Student: The target is an EthD domain-containing protein from Xylariales: MVAATVSVCYPAGVKFDMDYYIKTHMPLVQKHWAKHGLKSWKVGHYTNPEAPYAVQAWLEWEDLSQWGKATATPEAKEIFDDIANFSDKTPVTLSGTITGGASW

The starting design is a 76-residue minibinder: SRTMRVFRSLRRRIRALAKQGKDDEAFELFMEGFKNAEEAGDEELQLMMPQLIQMWFEVTQERRRREKKQGKKNNQ

Predicted complex (target, then binder):
Amino acid sequence: MVAATVSVCYPAGVKFDMDYYIKTHMPLVQKHWAKHGLKSWKVGHYTNPEAPYAVQAWLEWEDLSQWGKATATPEAKEIFDDIANFSDKTPVTLSGTITGGASW
Amino acid sequence: SRTMRVFRSLRRRIRALAKQGKDDEAFELFMEGFKNAEEAGDEELQLMMPQLIQMWFEVTQERRRREKKQGKKNNQ
């Protein structure tokens, strides 16, 4: 039951440690934010030649207000400080409501 | 609006602290601002607050890169 999505997009040209991101950073995010309504995460690596972003994470939440609250916790600073361990560029963050979907 | 005045004041204050290298203090101000928005029932401000953490992160990382290039580092 998710009503909100947050995308974290790392720019093209980034020096990015995917193994660290998947095995350390995203589990840290899950550890701290699952109790605040984070319900799932997934990560994609864009390979098309002119993509403006190289890596994107999708974080899906029960409600958009929970994203705001999660960022305002002491544990959130640990999450943001960890970014320098895998990325040499600042990500762009997009947040909003999920207005539809399907699976099959 | 009142929400926008509070938001702009927080943005200015958090940015200033982060630029001075007071990263923890800037983050504490962010958390206090969010708590105050919750207590006031200001849902619009609460939804806007994540923009301030993005700014805090950008300012903090830019300052650290500049300090590293200038040889101003705390670790040896």

How does it sit?

Tutor: It uses its second and third helices. Binder Phe27, Phe30, Met31 and Phe34 lie along the target from Gly68 to Phe80, while helix 3 reaches from target Leu64 across Phe80 to Thr93. All structures and binding effects here are computed, not measured.

Student: The first step pairs M31Y with I53V. Binder Met31 rests on target Ala72, Thr73 and Pro74, and binder Ile53 on target Thr71 and Phe80. Would this variant bind less well than the start?

Tutor: Yes, far less well, by prediction. Tyr31 only grazes target Ala72, while Val53 keeps both partners. A rigid ring may fit poorly where methionine could bend, though either mutation could contribute. The start remains the parent sequence.

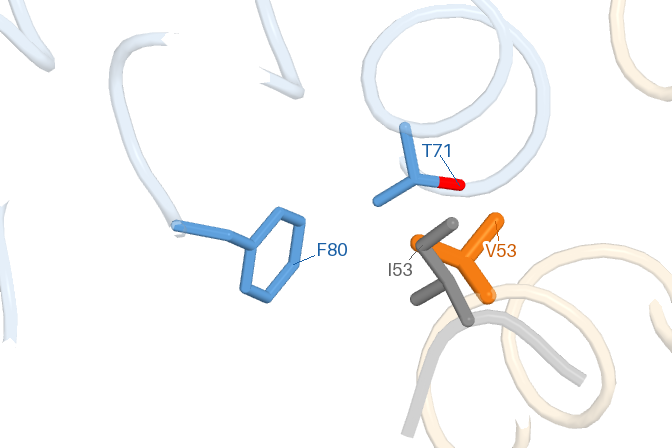
I53V beside target Thr71 and Phe80, with the old side chain gray, the new one orange and target residues blue. Only one of the repeated predictions is pictured each time, with dashes for its possible hydrogen bonds; the discussion ignores those that don't recur across predictions.

Student: Binder Phe27 lies against target Ala76, Lys77 and Phe80, and binder Glu38 forms a salt bridge with target Lys69. Are F27H and E38F bad news for binding?

Tutor: Yes, predicted binding suffers greatly. No reliable placement of the binder emerges, so contacts cannot explain the loss or divide the blame.

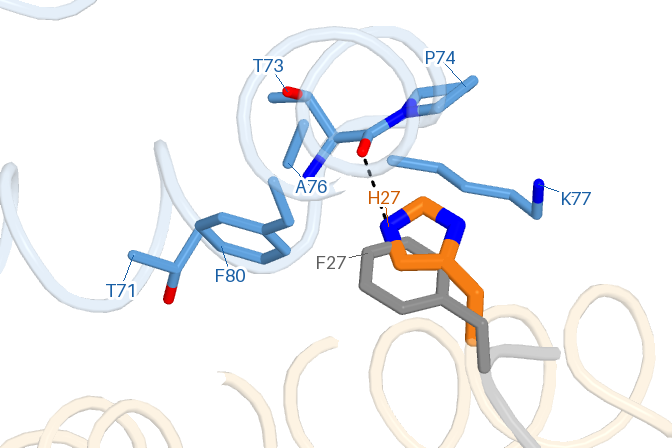
F27H with target Ala76, Lys77 and Phe80.

Student: Binder Phe34 covers target Gly68, Lys69 and Ala72. True or false: F34Y makes a weaker binder.

Tutor: False; its computed binding barely shifts. Tyr34 keeps that packing and adds a hydrogen bond to the backbone of target Lys69, which may just repay the hydroxyl's lost bonds to water. Phe34 stays.

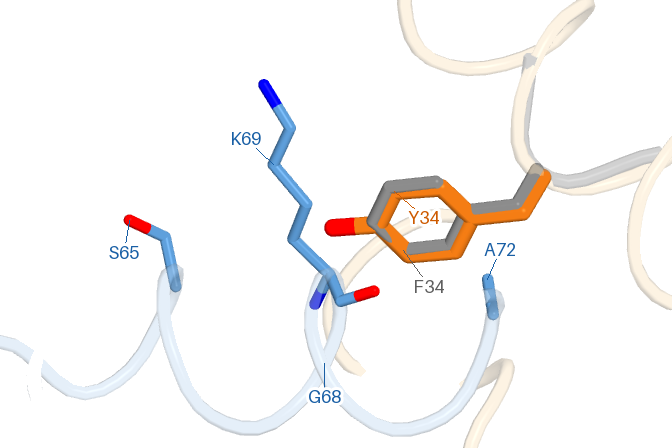
F34Y with target Gly68, Lys69 and Ala72.

Student: F34A shrinks that same ring, and I53T changes the side chain against target Thr71 and Phe80. Is complex formation favoured or disfavoured?

Tutor: Strongly disfavoured in the model. Ala34 hardly reaches target Ala72, Thr53 retains only target Phe80, and binder Gln54 loses its hydrogen bond to target Thr93. Less nonpolar surface at both sites is the likely cause.

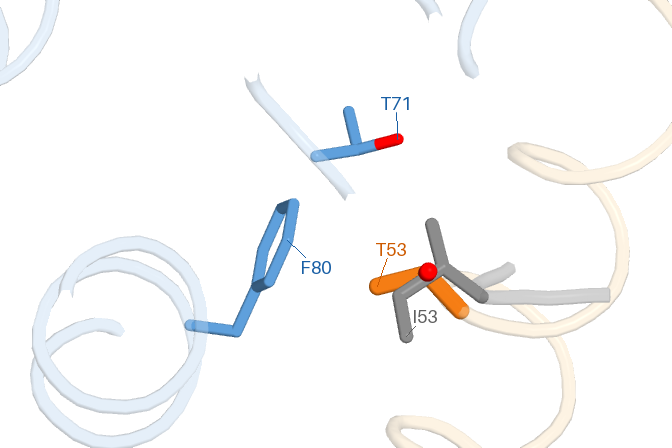
I53T with target Thr71 and Phe80.

Student: Binder Phe30 sits on target Thr71 and Ala72. Would F30Y bind less well than the parent sequence?

Tutor: No, it is predicted to bind better, and becomes the parent sequence. Tyr30 keeps both contacts and hydrogen-bonds to target Thr71. The ring apparently holds its hydroxyl just where a polar partner is available.

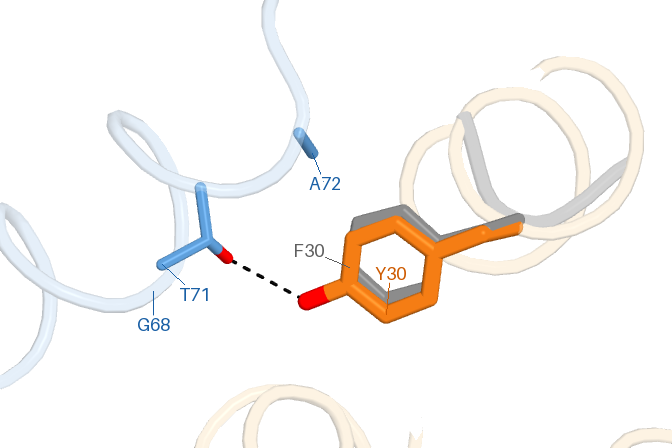
F30Y with target Thr71 and Ala72.

Student: F27Y alters the ring on target Ala76, Lys77 and Phe80, and Q61F replaces a helix 3 glutamine that just brushes target Thr90. Is that bad news?

Tutor: No, good news: modelled binding rises, and both mutations carry forward. Tyr27 trades target Phe80 for a hydrogen bond to the Thr71 backbone. Phe61 spreads over target Ala84, Asp88, Lys89 and Thr90. Covering that loop plausibly helps, but the two effects are not separated.

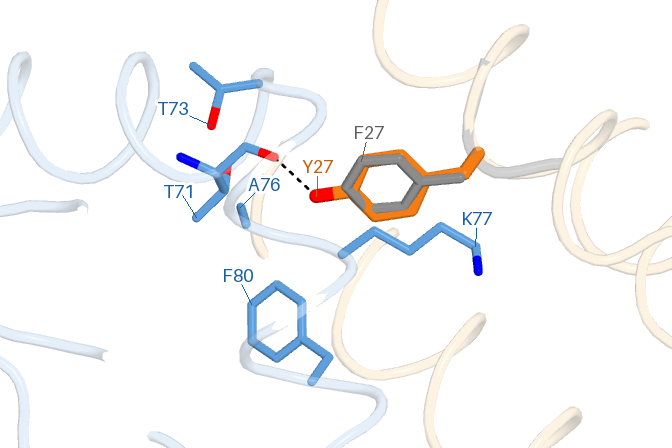
F27Y with target Thr71, Ala76, Lys77 and Phe80.

Student: Y27I and F61L replace those two rings, by target Lys77 and the Asp88 loop. True or false: they weaken binding.

Tutor: True, it is expected to become much weaker. Ile27 touches only target Lys77, and Leu61 only target Lys89 and Thr90. The smaller, branched side chains probably cover too little surface between them.

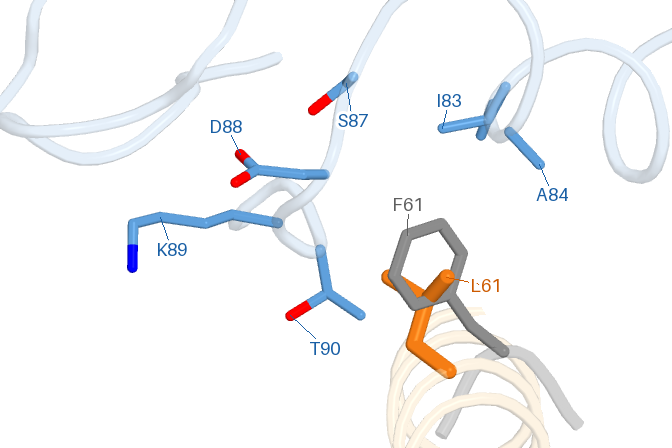
F61L with target Ala84, Asp88, Lys89 and Thr90.

Student: Binder Glu58 leans on target Thr90, beside binder Phe61 on that loop. Do E58M and F61M favour or disfavour the complex?

Tutor: They disfavour it, as computed. Met58 still meets target Thr90, but Met61 scarcely does. Binder Gln54 and Arg64 also lose polar links to target Thr93 and Asp81, so the cost may be spread across several sites.

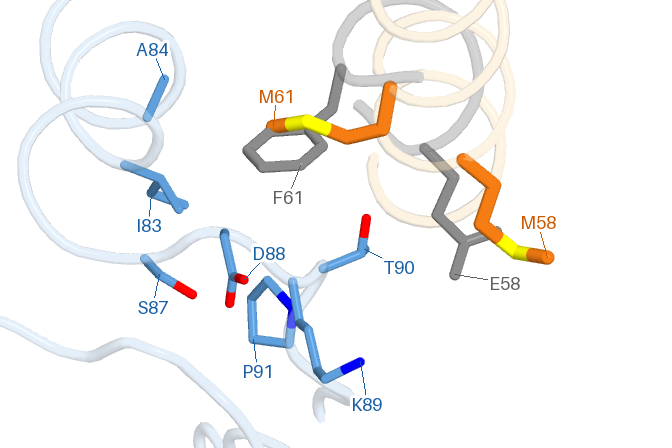
F61M and E58M with the target from Ile83 to Pro91, including Asp88 and Thr90.

Student: Now F61M at the loop comes with Y27F, which removes the hydroxyl bonded to target Thr71. Would this bind less well?

Tutor: No, about as well in the prediction, and the parent sequence stays. Met61 touches only target Asp88, but Phe27 meets target Thr73, Pro74, Ala76, Lys77 and Phe80. That wider packing may compensate, or methionine at 61 may cost little in itself.

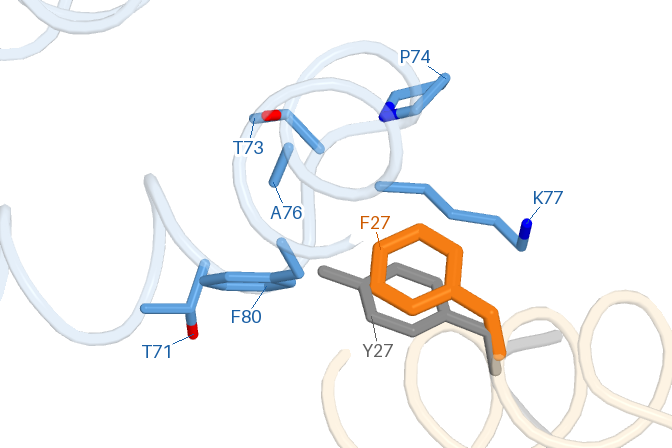
Y27F with target Thr73, Pro74, Ala76, Lys77 and Phe80.

Student: Binder Asp24, in helix 2, makes a salt bridge with target Lys77. Is D24E bad news?

Tutor: No, it's neutral news for predicted binding, and is not kept. Glu24 lies against target Lys77 without the bridge, suggesting this charge pair contributes little.

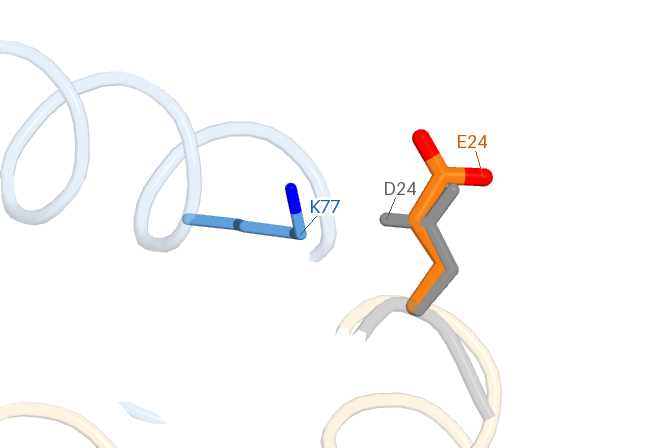
D24E with target Lys77.

Student: Binder Leu47, in helix 3, touches target Leu64. True or false: L47Y weakens the binder.

Tutor: False; modelled binding hardly moves, so Leu47 stays. Tyr47 reaches target Ser65 as well as Leu64, but extra contact at this edge seems to bring little.

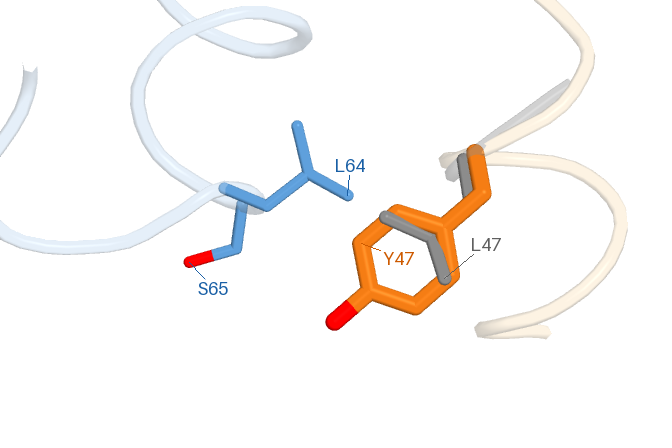
L47Y with target Leu64 and Ser65.

Student: F34A removes the ring over target Gly68, Lys69 and Ala72, while E62K changes a residue with no lasting target contact. Is the complex favoured or disfavoured?

Tutor: Disfavoured, by prediction. Ala34 only skims target Ala72, and Lys62 finds no steady partner. New polar contacts from binder Tyr27 and Glu38 do not rescue it. The missing ring is the likelier cause, though the charge reversal could matter.

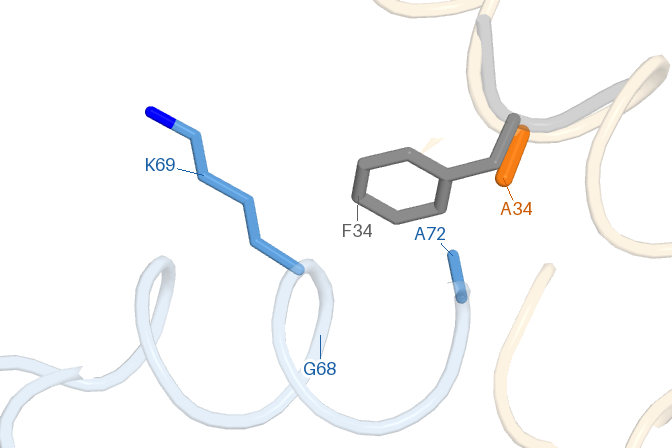
F34A with target Gly68, Lys69 and Ala72.

Student: Binder Phe57 contacts target Phe80, Ile83, Thr90 and Pro91, and binder Arg65 barely reaches target Asp88. Would F57L with R65K bind less well?

Tutor: No, it is expected to bind better, and both join the parent sequence. Leu57 gives up only target Phe80, Lys65 hydrogen-bonds to the backbone of target Asp88, and binder Phe61 gains target Ile83. Perhaps leucine lets the helix settle against the loop, but neither mutation can take sole credit.

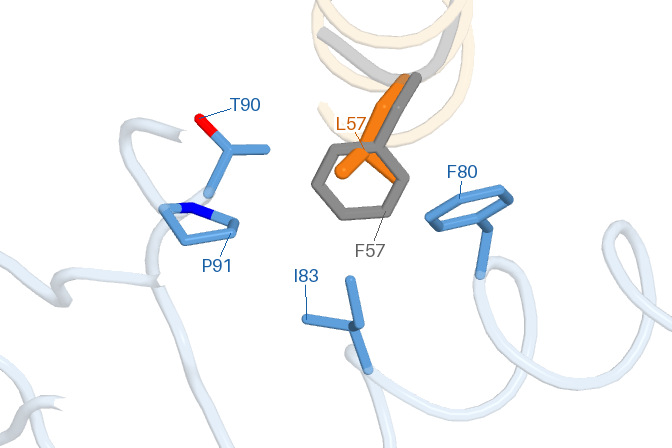
F57L with target Phe80, Ile83, Thr90 and Pro91.

Student: Binder Tyr27 now bonds to target Thr71 and touches Ala76, Lys77 and Phe80; binder Phe34 still covers target Gly68, Lys69 and Ala72. Are Y27F and F34Y bad news?

Tutor: No, computed binding is about level, and neither is kept. Both rings hold their packing, while a backbone hydrogen bond is lost at target Thr71 and gained at Lys69. These may cancel, or both may matter little.

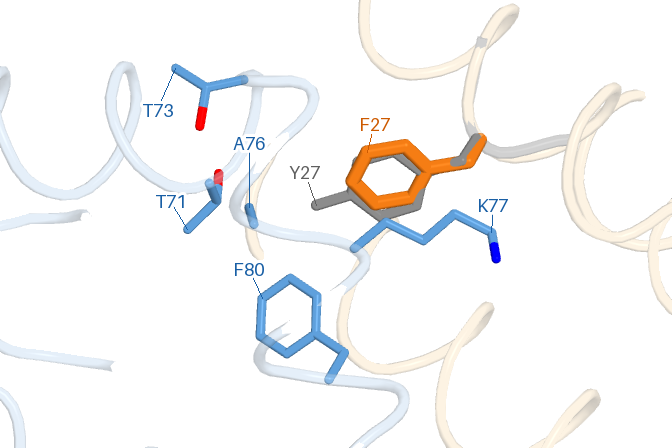
Y27F with target Thr71, Ala76, Lys77 and Phe80.

Student: D24P replaces the partner of target Lys77, and F34W enlarges the ring over target Gly68, Lys69 and Ala72. True or false: binding weakens.

Tutor: False; predicted binding barely changes, and the parent sequence stands. Pro24 loses the salt bridge, and Trp34 keeps all three contacts. The bridge again looks dispensable, and position 34 seems to accept different aromatic rings.

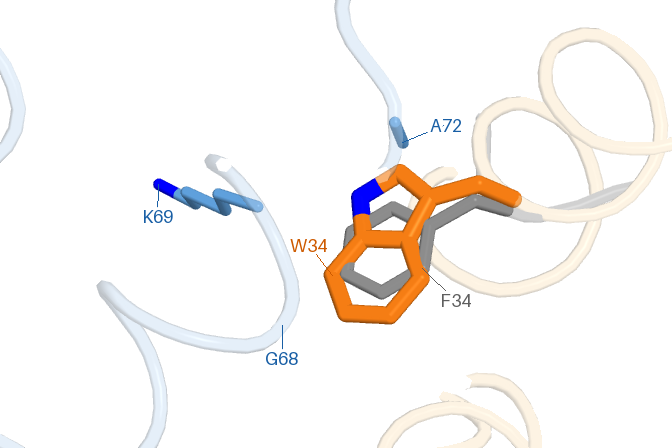
F34W with target Gly68, Lys69 and Ala72.

Student: Binder Arg64 pairs with target Asp81 but lies near the like charge of target Lys77. Is the complex favoured or disfavoured by R64M plus F34I, over the target's Gly68 patch?

Tutor: Heavily disfavoured in the model. Ile34 loses target Lys69, Met64 touches target Asp81 without a salt bridge, and binder Tyr27 slips off target Ala76 and Phe80. Glycine leaves a flat spot on the target helix that probably suits a ring, though the lost charge may also count.

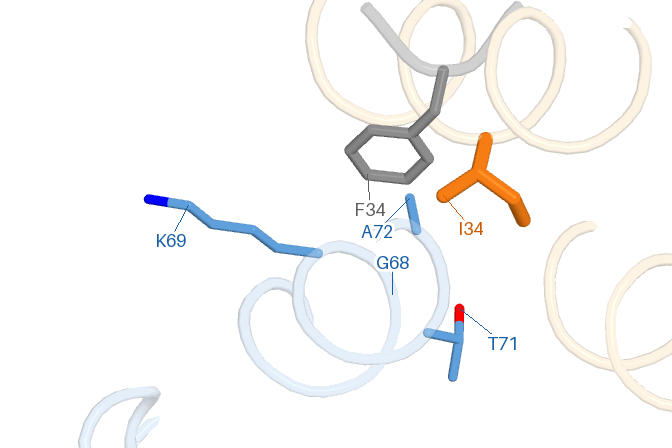
F34I with target Gly68, Lys69 and Ala72.

Student: Y27W replaces the tyrosine that bonds to target Thr71 and rests on Ala76, Lys77 and Phe80. Would it bind less well?

Tutor: No, about as well by prediction, so Tyr27 stays. Trp27 keeps those three packing partners without the hydrogen bond, which suggests the broad ring matters more than the hydroxyl.

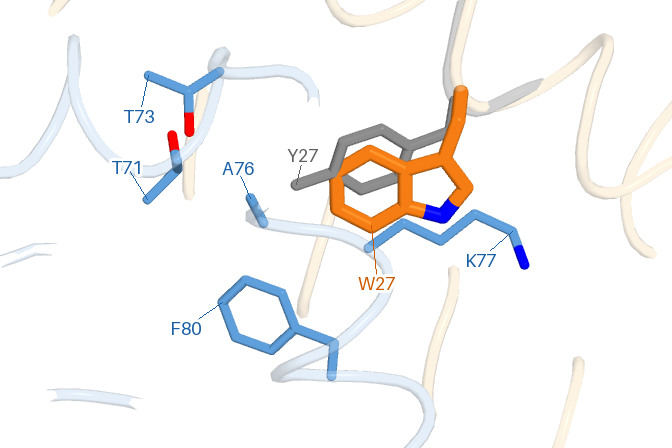
Y27W with target Thr71, Ala76, Lys77 and Phe80.

Student: Binder Tyr30 engages target Thr71 and Ala72, and binder Leu57 meets target Ile83, Thr90 and Pro91. Are Y30N and L57W bad news?

Tutor: Yes, expected binding falls sharply. Asn30 makes no lasting contact, while Trp57 keeps its partners and adds target Phe80. Asparagine is probably too short to stand in for tyrosine, and bulk at 57 may hurt too.

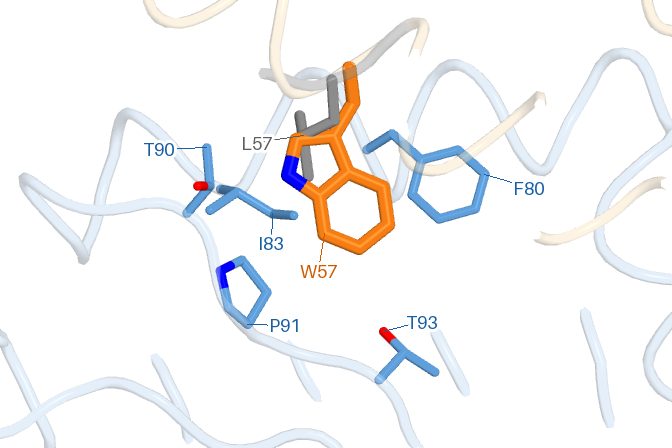
L57W with target Phe80, Ile83, Thr90 and Pro91.

Student: Which design is best overall?

Tutor: The one carrying F27Y, F30Y, F57L, Q61F and R65K. Its interface is confidently modelled, and it is predicted to bind far better than the start: SRTMRVFRSLRRRIRALAKQGKDDEAYELYMEGFKNAEEAGDEELQLMMPQLIQMWLEVTFERRKREKKQGKKNNQ

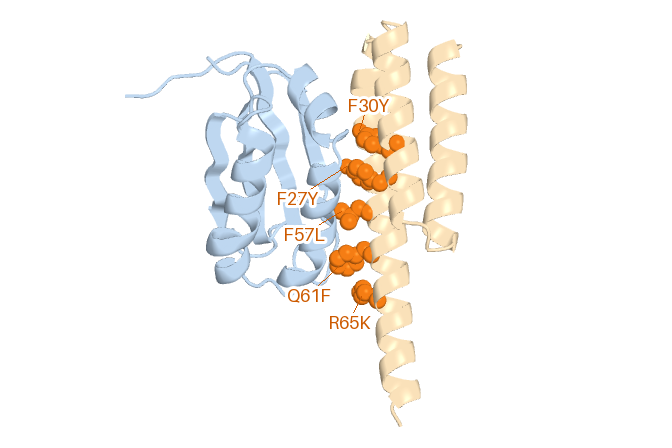
The final complex, with the target pale blue, the binder pale orange and side chains that differ from the start as orange spheres.

Student: So what does this target want from a binder?

Tutor: The predictions favour three aromatic rings on binder helix 2. Tyrosine at 30, bonded to target Thr71, is the one gain traced to a single mutation. Positions 27, by target Lys77, and 34, over target Gly68, accept phenylalanine, tyrosine or tryptophan.

On helix 3, they favour Leu57, Phe61 and Lys65 together, giving nonpolar cover from target Ile83 to Pro91 and a hydrogen bond to the Asp88 backbone. Binder positions 24 and 47 tolerate the changes tried.

They argue against small or branched side chains in place of the helix 2 rings, and for keeping binder Met31, Ile53 and Arg64, though these warnings rest on paired mutations. Extra bulk or another hydrogen bond does not by itself ensure better predicted binding.